Reviewing a minibinder for a Lactobacillus delbrueckii C39 family peptidase

The binder covers a surface of loops, rich in tryptophan, on a C39 family peptidase from Lactobacillus delbrueckii. The target sequence may represent just one domain of the protein.

Target: MRLNAAPIGQRPLVTGSEIVAARMMINYAGKKVNKCQAAAATPRSSNPNLGFIGNPYSWSGTWIAPSGMARLVQKYLGRYKIMTGASLSALKKQVFSGHPVVTWVSWVDNFPNHALLLTGYNKSRIYYNDPWTGKKSSMTSSTFWNHYAHLTWLGGNHRALSY

Starting binder, 89 residues: MEKYVDLLKKKAYEIVDEVLEENASELTEEEIKALKEKATKKLDYVREYVKRNKKKIKDPEFLEMAIERIKAHARAMMFWQVEEVKAAQ

The binder's helix 2 lies against target W107, P112 and W153, while helix 3 runs past target W59, S60, P48 and W63. All structures and effects on binding described here come from computation, not experiment. Each design edits the parent sequence, meaning the best one so far, and edited positions always belong to the binder.

Design 1. The edits are K to R at position 42 (helix 2) and E to I at position 68 (helix 3). K42 touches target W153 and hydrogen-bonds to the T152 backbone, while E68 only grazes W59. The predicted effect is positive, and both edits enter the parent sequence. R42 makes only light contact, but I68 rests on target W59 and S60, and binder A76 gains contact with I53. A hydrocarbon side chain plausibly suits the tryptophan better than a carboxylate, though neither edit is tested alone.

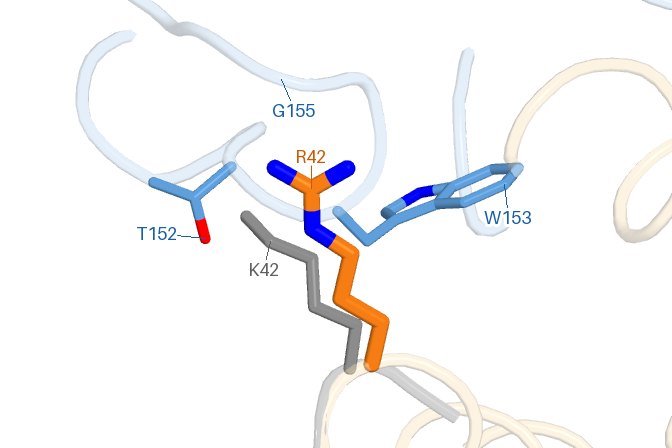
K to R at position 42 near target T152, W153 and G155, with the old side chain gray, the new one orange and target residues blue. Throughout, dashed lines are the polar contacts of just the one model drawn; the text goes by what most predictions agree on, which may be fewer bonds.

Design 2. The edit is F to N at position 79 in helix 3, where the ring lies against target S46 and N47. This design comes out far ahead in the prediction and becomes the parent sequence. N79 has no persistent target contact, so the gain may come from removing a bulky, nonpolar ring from a polar loop.

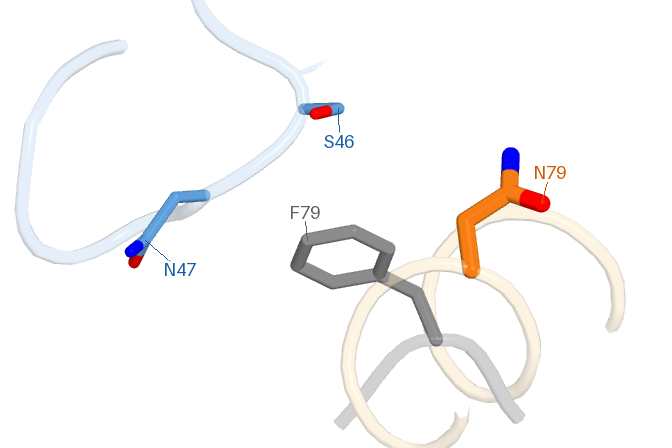
F to N at position 79, beside target S46 and N47.

Design 3. Y to R at position 45 is paired with A to L at position 72. Y45 contacts target W107, P112 and W153, and A72 sits against S60. The pair is predicted to be strongly deleterious and is dropped. No reliable bound arrangement emerges. Losing the aromatic ring or crowding S60 could each be responsible.

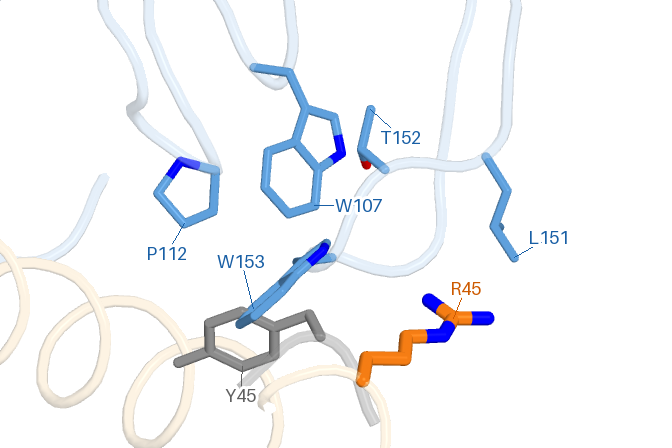
Y to R at position 45, with target W107, P112 and W153.

Design 4. The edits are Y to F at position 49, which touches target W107 and P112, and H to N at position 73, which touches T62 and W153. The prediction is essentially neutral, so the parent sequence stands. F49 keeps both contacts, suggesting that the hydroxyl is dispensable, while N73 keeps only W153.

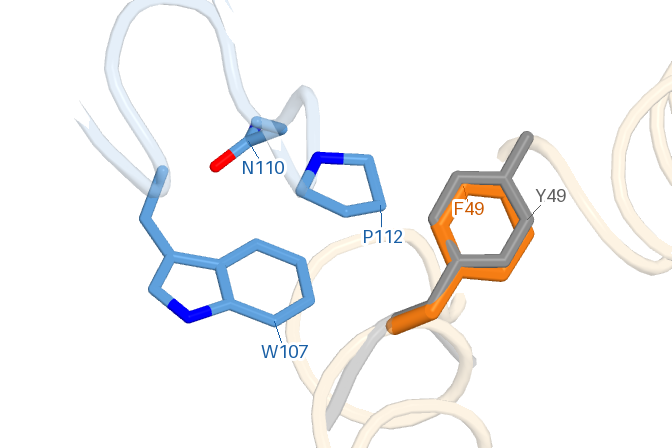
Y to F at position 49, with target W107, N110 and P112.

Design 5. L to I at position 43 (helix 2) accompanies I to A at position 67 (helix 3). Neither original residue has lasting contact with the target. The pair is expected to enhance affinity and is carried forward. The new residues also stay off the target, so contacts do not explain the gain. An effect on the binder's own helix packing is possible.

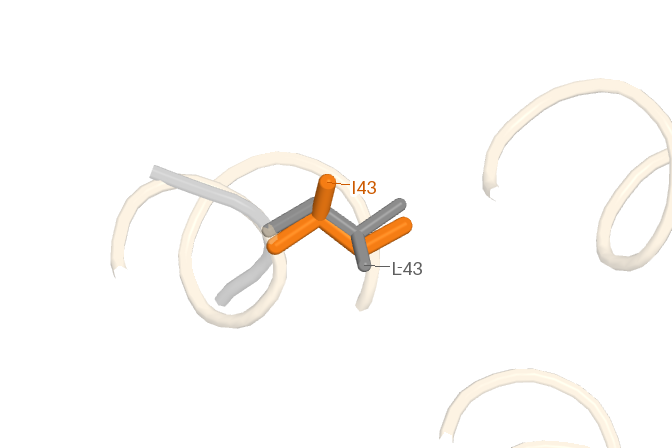
L to I at position 43, with no target residue close enough to draw.

Design 6. Helix 3 receives M to R at position 65 and A to K at position 72, whose original residues touch target W59 and S60, respectively. The predicted effect is strongly negative, and neither edit is kept. The model finds no convincing placement for the binder. As in design 3, position 72 may lack room for a long side chain, but the accompanying edit could be responsible in either case.

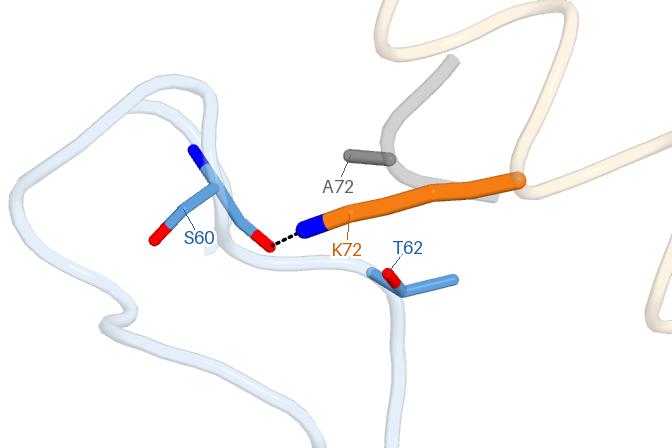
A to K at position 72, near target S60 and T62.

Design 7. The edits are H to M at position 73 and W to I at position 80, both in helix 3. H73 meets target T62 and W153, and W80 spans N47, P48 and W63. The design falls far behind in the prediction and is set aside. M73 trades T62 for P112, and I80 loses N47, although binder R52 gains a hydrogen bond to N110. Isoleucine probably covers less of this patch than tryptophan, but methionine may share the blame.

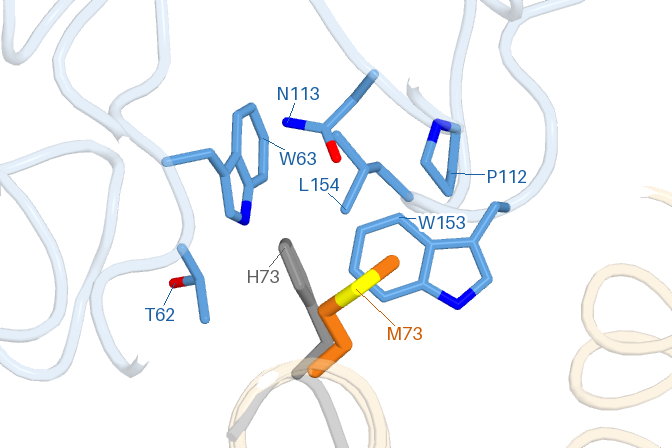
H to M at position 73, with target T62, P112 and W153.

Design 8. E to R at position 48 is combined with R to E at position 69. E48 lies on target W107, and R69 on W59 and F111. These charge reversals are expected to reduce affinity sharply, and the parent sequence stays. The binder's position becomes uncertain. Arginine can lie favorably against aromatic faces, an interaction that glutamate at 69 would forfeit.

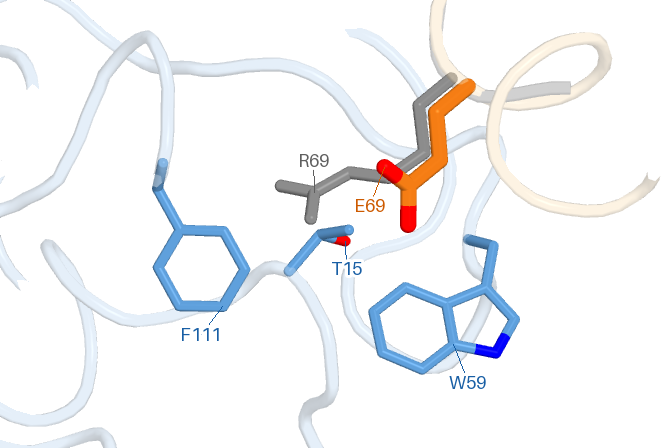
R to E at position 69, with the variant laid onto the earlier design's pose near target T15, W59 and F111.

Design 9. The edits are Y to Q at position 45, which contacts target W107, P112 and W153, and R to Q at position 69, which contacts W59 and F111. The pair is predicted to be deleterious and is not retained. Q45 keeps W153 and hydrogen-bonds to T152 but loses W107 and P112, while Q69 loses F111. Binder I70 picks up W153. The new interactions apparently do not repay the lost ring contacts.

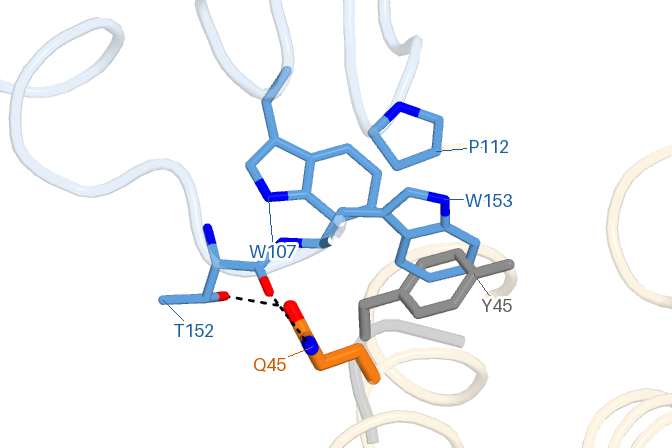
Y to Q at position 45, with target W107, P112, T152 and W153.

Design 10. R to A at position 42 comes with W to H at position 80. R42 rests on target W153, and W80 on N47, P48 and W63. The predicted effect is heavily negative, so both edits are discarded. No dependable complex is modelled. Both side chains shrink, and the result echoes design 7 without isolating W80.

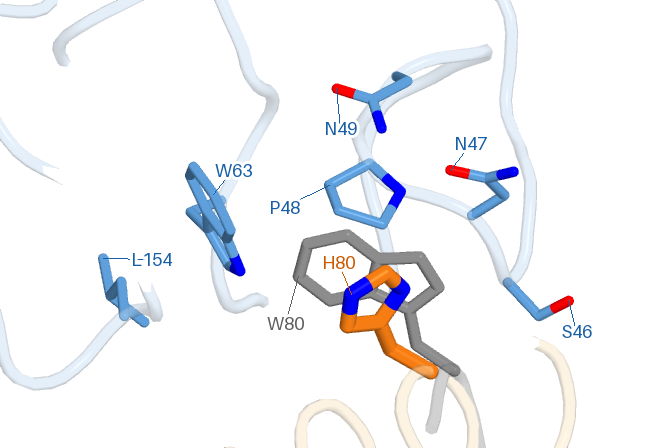
W to H at position 80, with the variant laid onto the earlier design's pose near target N47, P48 and W63.

Design 11. The edits are Y to I at position 45, set against target W107, P112 and W153, and R to Y at position 69, set against W59 and F111. Affinity is expected to fall steeply, and the parent sequence is unchanged. I45 loses P112, Y69 holds W59 but exchanges F111 for T15 and P112, and binder R42 gains a hydrogen bond to the W153 backbone. Hydrophobic character alone seems insufficient, perhaps because side-chain shape matters here.

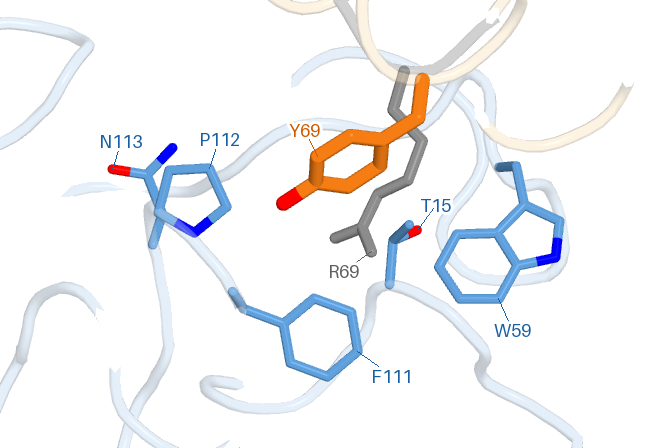
R to Y at position 69, with target T15, W59, F111 and P112.

Design 12. The single edit is H to S at position 73, where histidine touches target T62 and W153. It comes out behind in the prediction and is dropped. S73 keeps only W153, and binder R52 loses its backbone hydrogen bond with N110. The asparagine in design 4 also loses T62 without an evident penalty, so serine may simply be too small for the space.

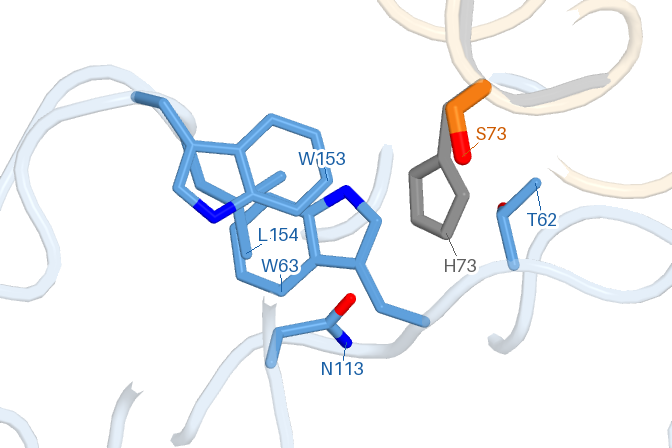
H to S at position 73, with target T62, W63 and W153.

Design 13. R to E at position 69 is now made alone, replacing the arginine that lies on target W59 and F111. It is predicted to be severely deleterious and is rejected. The binder again has no trustworthy placement, so this edit could by itself account for design 8. A long, positive side chain probably suits these rings, consistent with the setbacks involving glutamine and tyrosine.

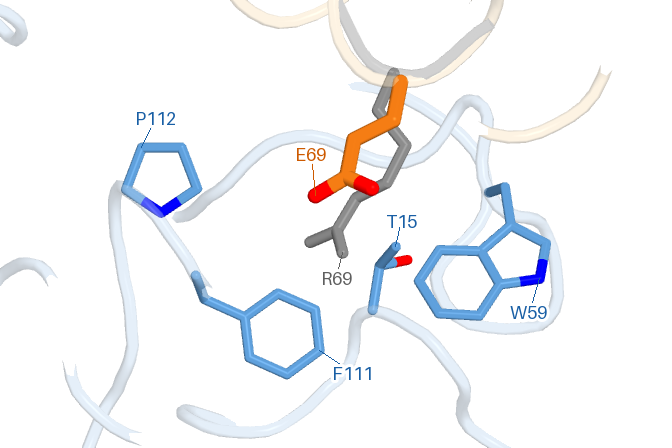
R to E at position 69, with target T15, W59, F111 and P112.

Design 14. Helix 2 receives E to D at position 48, which touches target W107, and N to K at position 53, which hydrogen-bonds to the N110 backbone. A large loss of affinity is expected, and the parent sequence remains. D48 still reaches W107, but K53 merely brushes D109 and N110. Binder R52 swaps its backbone hydrogen bond with N110 for another bond to that residue. Disrupted bonding around N110 is a plausible cause, though the edits are not separated.

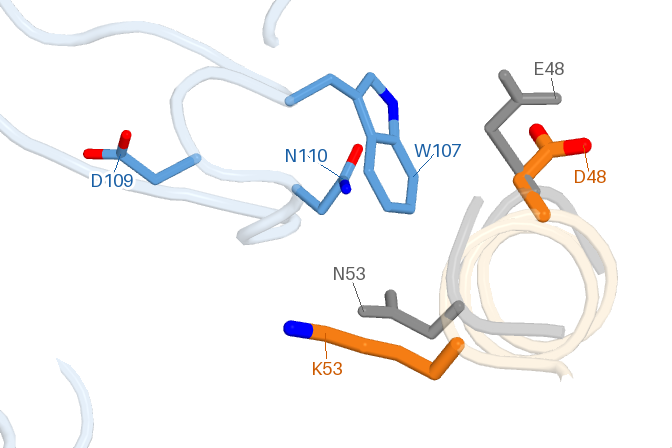
E to D at position 48 and N to K at position 53, with target W107, D109 and N110.

Design 15. The edits are R to I at position 42, which touches target W153, and I to E at position 68, which touches W59 and S60. The predicted effect is negative, and neither is kept. Both new residues make only glancing contact, and binder R52 loses its backbone bond with N110, although binder M77 gains W63 and L154. Together with design 1, this suggests that I68 is useful, but position 42 changes both times.

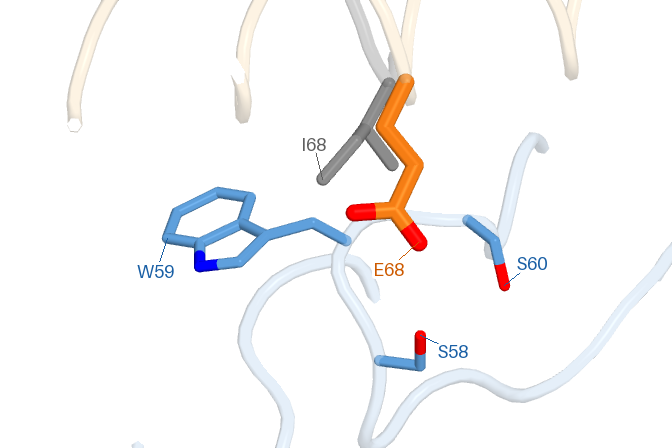
I to E at position 68, near target S58, W59 and S60.

Design 16. D to E at position 6 (helix 1) is paired with T to E at position 40 (helix 2), neither of which regularly contacts the target. The pair is predicted to be neutral and is not adopted. Both glutamates also remain off the interface, which probably explains the lack of change.

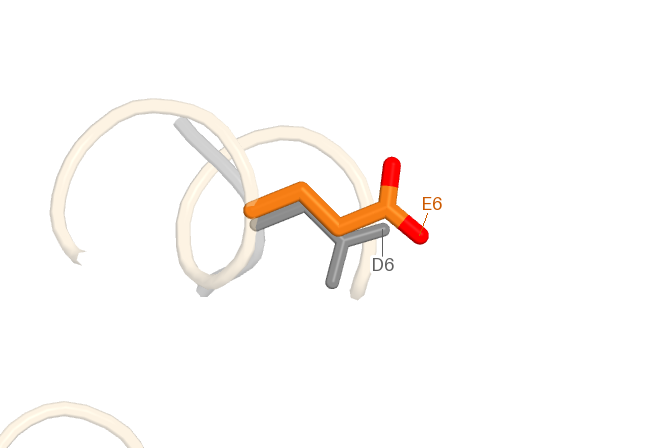
D to E at position 6, with no target residue near enough to draw.

Design 5 is the best overall, far ahead of the start in the prediction and with a confidently modelled interface. It carries K to R at position 42, L to I at 43, I to A at 67, E to I at 68 and F to N at 79.

Final sequence: MEKYVDLLKKKAYEIVDEVLEENASELTEEEIKALKEKATKRIDYVREYVKRNKKKIKDPEFLEMAAIRIKAHARAMMNWQVEEVKAAQ

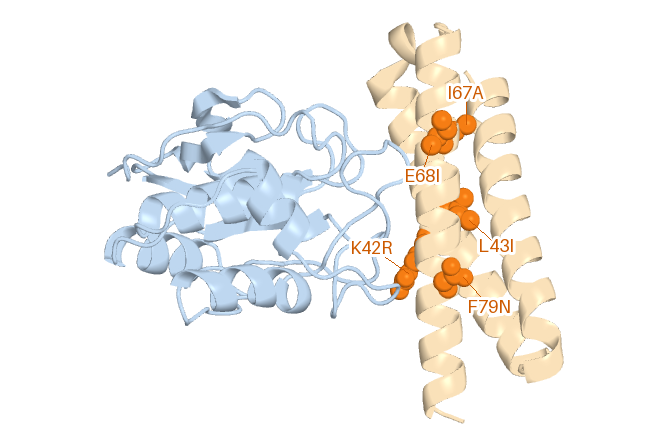
The final complex, with the target pale blue, the binder pale orange and side chains that differ from the start as orange spheres.

The predictions favor a binder that covers this target's tryptophans closely. On helix 2, that means aromatic rings at 45 and 49 against target W107 and P112, with Y45 and R42 reaching W153, and R52 and N53 hydrogen-bonding to N110. On helix 3, it means nonpolar M65 and I68 on target W59, arginine at 69 against W59 and F111, a small residue at 72 beside S60, histidine or perhaps asparagine at 73, and tryptophan at 80 over P48 and W63.

The clearest evidence comes from single edits, which favor asparagine over phenylalanine at 79 and argue against glutamate at 69 or serine at 73. Paired edits suggest, less firmly, avoiding nonaromatic residues at 45, lysine at 53, long side chains at 72 and smaller ones at 80.